The target is an immunity protein 52 domain-containing protein from Pseudomonas.

Target sequence: MDTFKRFNFKLSFDKQKISRVTEQEQIDRSLAFLKAIGEIDPILKNWFLCAEGKDDGLTHNVLLDPNSLRREIASWKDSDFDVNDMSFVLWNGISDPLKGGLSITYHARSGGSLPAGIEFSEAGTLVRCLQDPRRGIVELMNTAVGLWPEISWGVVAPNEYFRKQRVFQDRQTIGWIGYCPHPLSAADFPEVVELRPIPSRGTIVVSCPGIMDEKNVQHVQVVGDTDIKLVELGLLPGRY

Starting binder sequence: MSEELKELVELAKEGKLKKVRKELMKKNYSVEEIAELVKELEKEGPELVVQLIALIKGKVFFKKFGPDDEEDFEELVYE

A model of the two together, with the target as the first chain:
């Protein structure tokens, strides 16, 4: 198998806020999200439950049979879940990550130690396989932020940068493409490529015009300076 | 690789991912052992790896581990 560069794509929920959203509303938003992102690229069009036996990983498309998702969510619940807690995992039916294989995880729990949020399992697939990765990732993030006001942070970054090169190891990073739940002024961020206001939500920040490379000193410097400024403004939260 | 892990790899290659998940939930495997399972499946072909990683993160790590363990797993699998 050929080696490829890994990226993180994580959207964090505020745990207290998401715990007040009913399970049905979370399911409705999730189906709406999966349907909307299917318009971005064919690799995002179909979403399946994972295999339970031989060759059945393509049996249950949740957009064609939403009850299959409801049953899956019910089967994942444990006795210690609060009434609105839910989680699920789906995959896009493409087996090879180099040819578009991708999974999505959803975790919403009020308790426990794991962060709540939405994550793509290997966002490098989006960078390699989308026709326009910057635009597609911005559209993915914008769509999610619109559906979940409870998103408290978003980040897309090379995995190596996210794990080892952040200026503040105990905080979030804005990364290559990030979401800050506050309005931001261009005067504070003269080096970023784009500040996209999202009405009644916050700002999507694009740090680099092309794909962020953690070995490119200028890319790393812009992201680092952005994170430092966010700390100065009191807007860069803790990592967990 | 242990004989137990080898058996899990064989189940995964047969597409029996629910059985693999049940075994990972039933027994106490380390993060390193779970990562080794994924790496061994990857050597046989990528076809089920996307699904297995999703199931591990979505159930096993969600229930049995903390955030530091999930980060350790990601570092081992995705390096």

All structures here are predictions, and every effect on binding is computed from them rather than measured.

The first variant is Val50→Ile in binder helix 4, where valine packs against the target's Trp91, Pro97, Gly101, Leu102 and Ser103. The result is a predicted gain, and this variant becomes the template. Isoleucine trades Ser103 for Ser95 and keeps the rest, its extra carbon perhaps filling this largely nonpolar patch more fully.

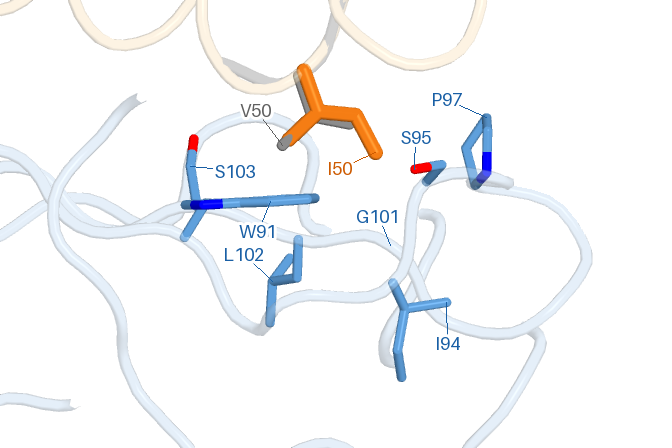
Binder Val50→Ile near Trp91, Pro97 and Leu102, with the old side chain gray, the new one orange and target residues blue. The close-ups each come from a single predicted structure, whose polar contacts are dashed; the text follows the consensus of the predictions, so the two can differ.

Gln51→Leu replaces the neighboring glutamine, which lies against target Cys50 and Trp91 and hydrogen-bonds to the backbone of Ala51. A large predicted loss follows. Leucine keeps only Trp91, and its inability to form that hydrogen bond is the likely cost.

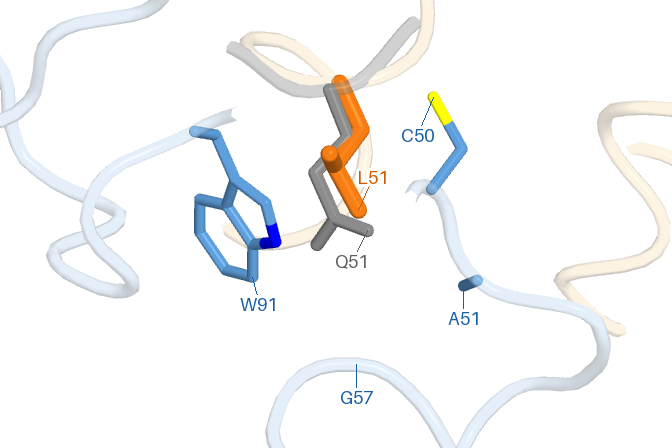
Binder Gln51→Leu beside target Cys50, Ala51 and Trp91.

Gln51→Arg changes the same glutamine. Predicted binding holds level, and the template stays. Arginine preserves the packing and hydrogen-bonds to the target backbone at Cys50, Glu52, Gly53 and Lys54, suggesting that this position needs a donor for those exposed carbonyls.

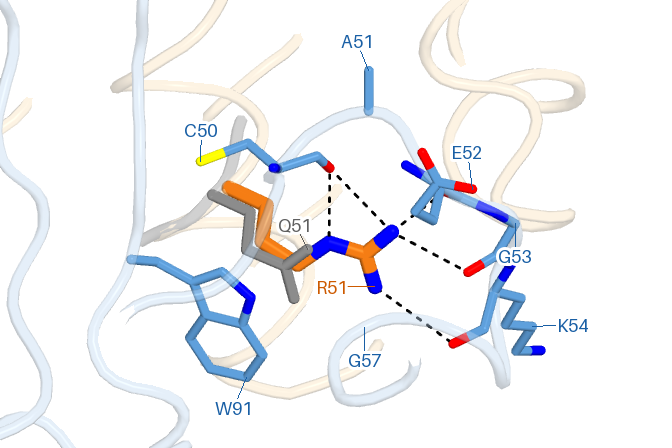
Binder Gln51→Arg with target residues Cys50 to Lys54 and Trp91.

Lys57→Tyr, also in helix 4, removes a lysine that forms a salt bridge with target Glu119 and a hydrogen bond to the Ser121 backbone. This is a predicted loss. Tyrosine only grazes Arg6, His107 and Ser121, so the bulky ring seems to offer nothing in exchange.

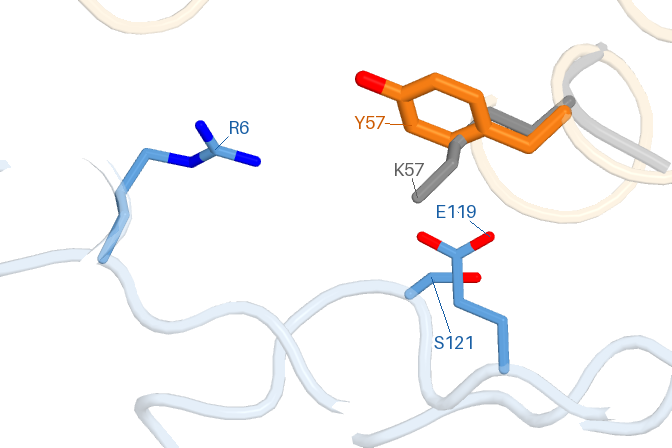
Binder Lys57→Tyr near target Arg6, Glu119 and Ser121.

Gly15→Asp alters a binder loop whose glycine makes a backbone-to-backbone hydrogen bond with target Gly53. The variant gives a predicted loss. Aspartate keeps that bond, packs on Gly53 and Lys54 and bonds to the Asp55 backbone, but it also brings its negative charge close to that of Asp55. Repulsion may contribute, as may the loss of glycine's flexibility.

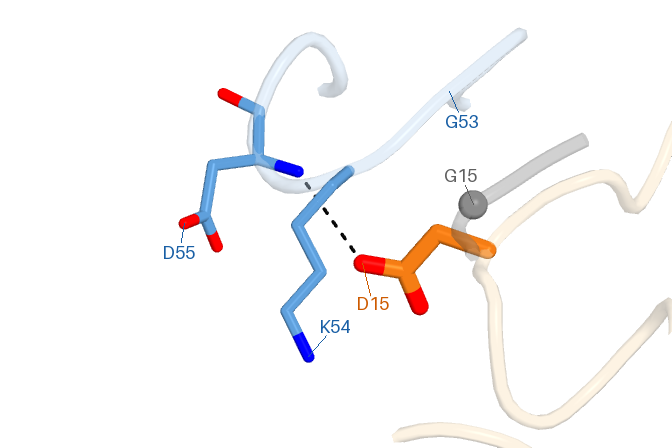
Binder Gly15→Asp beside target Gly53, Lys54 and Asp55.

In binder helix 5, Pro67→Phe replaces a proline resting on target Pro115 and Tyr240. The predicted loss is large. Phenylalanine finds no lasting contact, and binder Phe62 loses its packing on target His107. The larger ring probably fits poorly here and disturbs the surrounding interface.

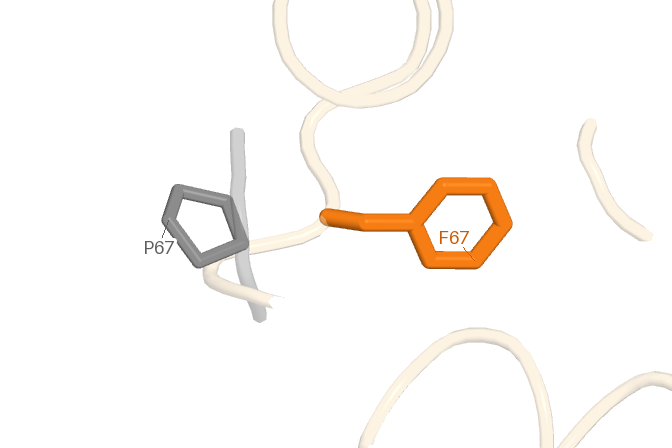
Binder Pro67→Phe, with the old binder laid onto the new pose and no target residue close enough to draw.

Arg21→Tyr changes a helix 2 residue with no consistent target contact. It brings a predicted gain and is carried into the template. Tyrosine packs against target Trp76 and hydrogen-bonds to Asp82, while binder Lys18 gains contacts with Ser75 and Trp76. Covering the tryptophan likely helps seat this helix.

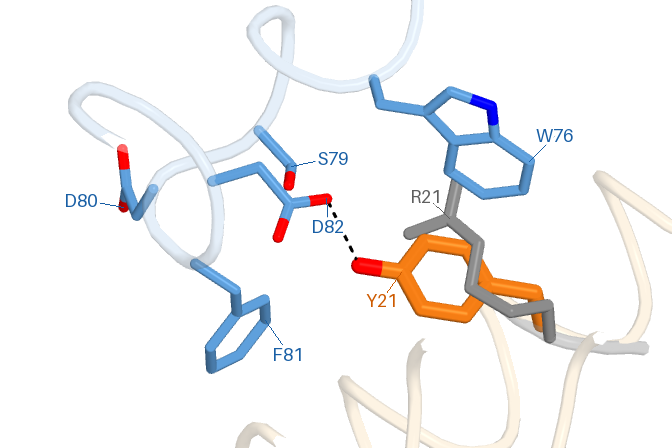
Binder Arg21→Tyr near target Trp76, Phe81 and Asp82.

One turn away, Lys18→Phe replaces a lysine that packs on target Glu52 and Trp76, forms salt bridges with Glu52 and Glu72, and hydrogen-bonds to Ser75. The outcome is a large predicted loss. Phenylalanine retains the packing but none of the polar bonds, so this acidic patch appears to call for a positive charge.

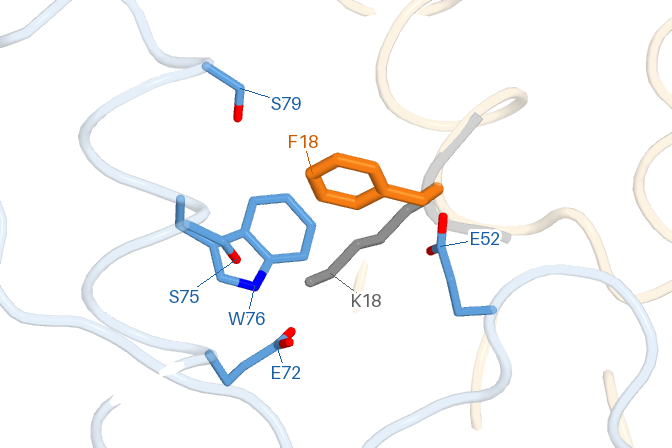
Binder Lys18→Phe among target Glu52, Glu72, Ser75 and Trp76.

Leu55→Phe enlarges a helix 4 residue lying against target Cys50, Trp76 and Val89. A predicted loss results. The ring keeps the first two contacts but leaves Val89, suggesting that branched leucine matches this hydrophobic surface better than a flat aromatic does.

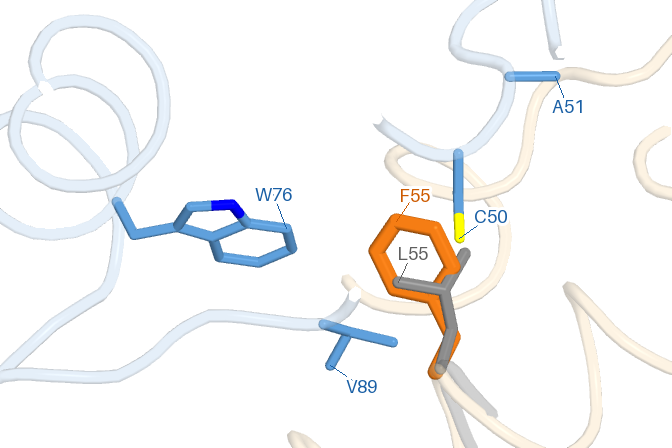
Binder Leu55→Phe with target Cys50, Trp76 and Val89.

Gly15→Asn returns to the loop glycine, whose backbone now bonds to both Glu52 and Gly53 of the target. Here the predicted loss is large. Asparagine packs on Ala51 and Gly53 but gives up the Glu52 bond. Since a neutral side chain also costs, charge cannot be the whole explanation, and the loop probably needs glycine's small size or backbone freedom.

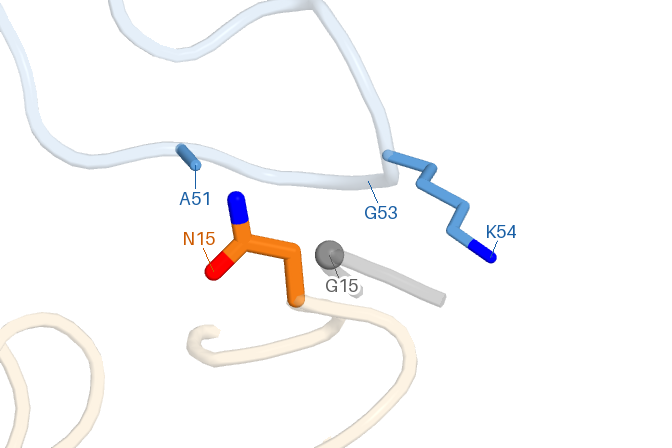
Binder Gly15→Asn beside target Ala51, Gly53 and Lys54.

Lys57→Thr shortens a lysine that, in the current template, holds only its hydrogen bond to the target's Ser121 backbone. The substitution yields a predicted gain and joins the template. Threonine merely brushes Ser121, so its own contacts do not explain the result. Elsewhere, binder Glu42 and Val49 pick up target Met1, hinting that a small residue, unlike tyrosine, lets the binder settle differently.

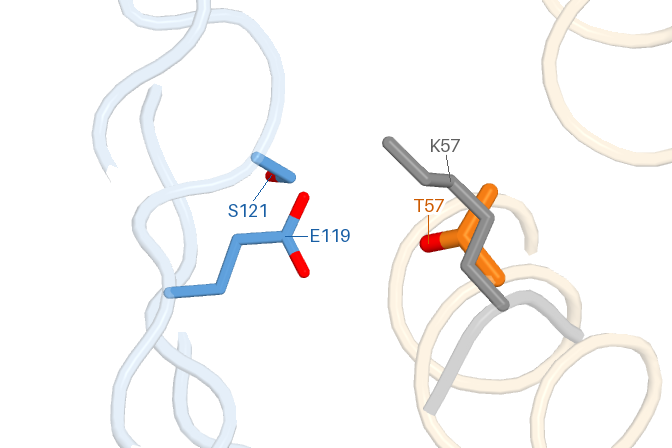
Binder Lys57→Thr near target Glu119 and Ser121.

The next variant combines Tyr21→Ile and Ala54→Gly. The tyrosine now contacts only target Trp76, while the alanine, in helix 4, lightly touches Val89, Ser103 and Thr105. Together they give a predicted gain, and both are carried forward. Isoleucine still covers Trp76 and glycine still skims the same residues, while binder Ile50 regains target Leu102 and Leu55 regains Val89. The helix may lie closer to the target's strands, but neither substitution can be credited alone.

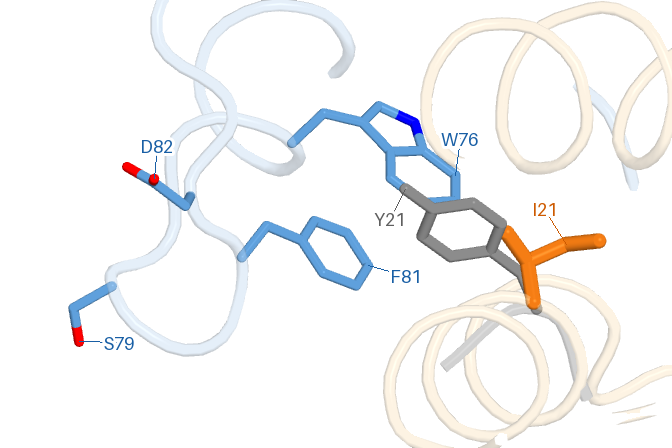
Binder Tyr21→Ile, one of the paired substitutions, near target Trp76 and Phe81.

Pro67→Glu revisits the helix 5 proline, which now rests on target Ser113. The prediction is essentially unchanged, and proline stays. Glutamate forms salt bridges with Lys10 and Arg239, hydrogen-bonds to Ser113 and Tyr240, and packs on Leu114. It seems to suit this site better than phenylalanine, though the cost of stripping water from charged groups may offset its new bonds.

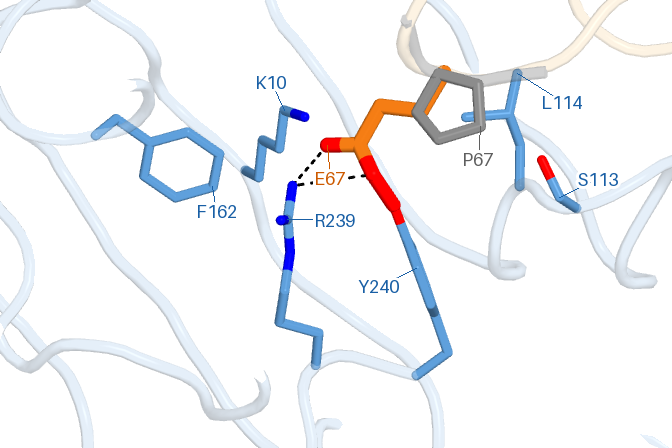
Binder Pro67→Glu among target Lys10, Ser113, Leu114, Arg239 and Tyr240.

Gly54→Asn puts a side chain where glycine just skims target Val89, Ser103 and Thr105. This produces a large predicted loss. Asparagine hydrogen-bonds to Ser103 and Ser121, but binder Ile50 comes away from target Trp91 and Gly101. The added bulk likely props the helix off its hydrophobic patch.

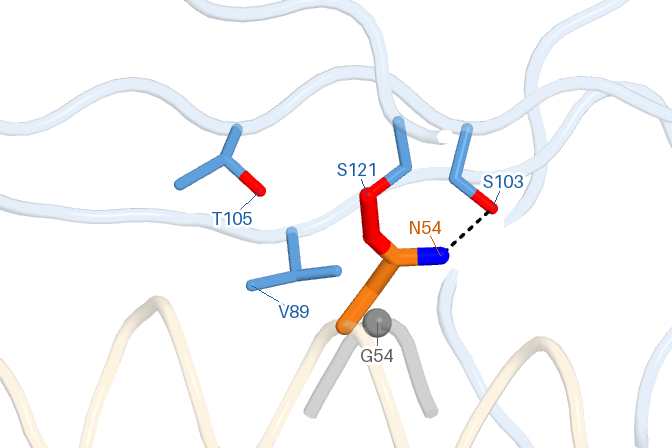
Binder Gly54→Asn facing target Val89, Ser103, Thr105 and Ser121.

Leu48→Tyr changes a helix 4 leucine in marginal contact with target Ala51. There is no clear predicted gain or loss, and leucine is kept. Tyrosine packs on Ala51 and hydrogen-bonds to the Asp55 backbone, contacts that may be too peripheral to matter.

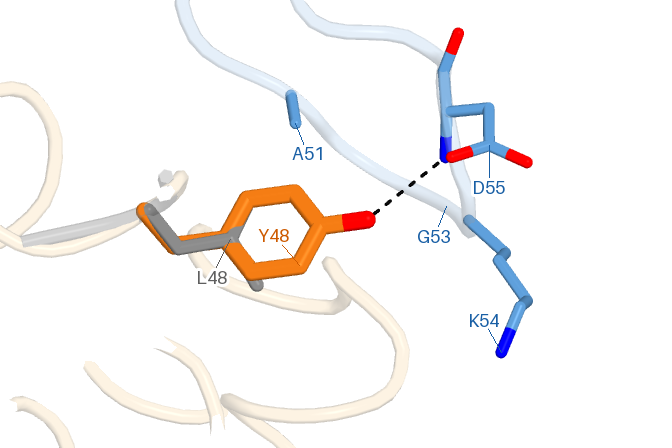
Binder Leu48→Tyr beside target Ala51 and Asp55.

Ile50→Val reverses the first substitution, at a residue now touching target Met1, Trp91, Ser95, Pro97, Gly101 and Leu102. Predicted binding is about the same, so the template keeps isoleucine. Valine gives up only Met1 and Ser95. The earlier advantage of the extra carbon apparently depends on the surrounding residues.

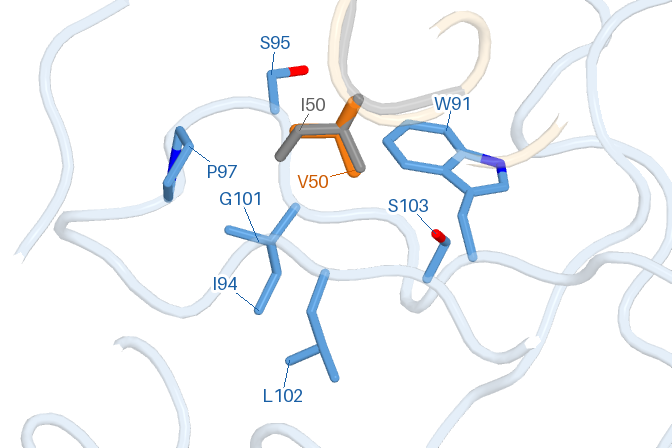
Binder Ile50→Val near target Trp91, Ser95, Pro97 and Leu102.

Glu14→Lys reverses a charge in binder helix 1, where the only target contact is a backbone-to-backbone hydrogen bond with Lys54. The prediction hardly moves, and glutamate remains. Lysine makes the same bond, which probably explains the indifference to the side chain.

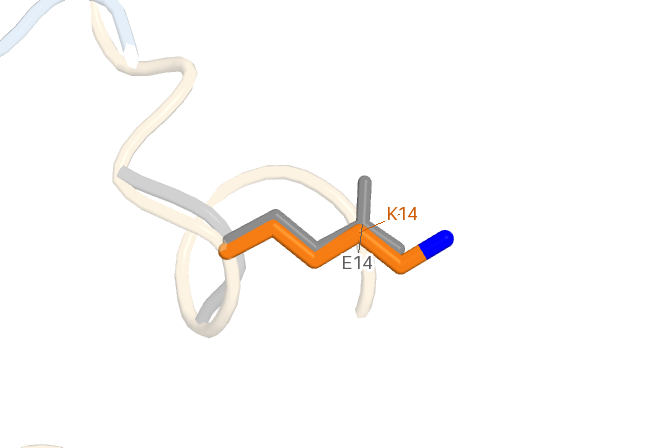
Binder Glu14→Lys, with no target residue close enough to draw.

The best design is the last template, carrying Arg21→Ile, Val50→Ile, Ala54→Gly and Lys57→Thr. It shows a large predicted gain over the start, and its interface is modelled with confidence.

Final binder sequence: MSEELKELVELAKEGKLKKVIKELMKKNYSVEEIAELVKELEKEGPELVIQLIGLITGKVFFKKFGPDDEEDFEELVYE

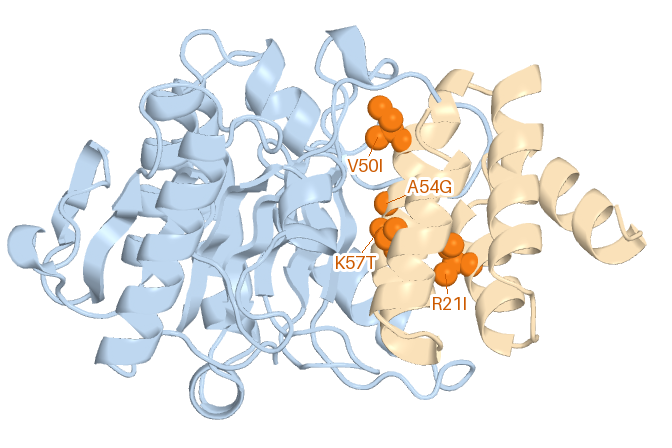
The final complex, with the target pale blue, the binder pale orange and side chains that differ from the start as orange spheres.

For this target, the predictions favor a binder whose helix 4 lies close against the strands. That means isoleucine or valine at binder position 50 for the target's Trp91 and Pro97, leucine at 55 for Cys50 and Val89, and a hydrogen-bond donor, glutamine or arginine, at 51 for the nearby backbone. Small residues suit 54 and 57. Along the target's Glu52 loop and Trp76, they favor glycine at binder position 15, lysine at 18 and isoleucine or tyrosine at 21. Binder Phe62 against His107 and Leu114, and the helix 5 glutamates against Arg6 and Arg163, also carry the modelled interface, though no variant tests them.

The predictions disfavor aromatic rings at binder positions 18, 55, 57 and 67, leucine at 51, aspartate or asparagine at 15, and asparagine at 54. Positions 14 and 48 tolerate the substitutions tried, and 67 accepts glutamate. Added polar contacts alone bring no reliable predicted gain, especially when they displace existing packing.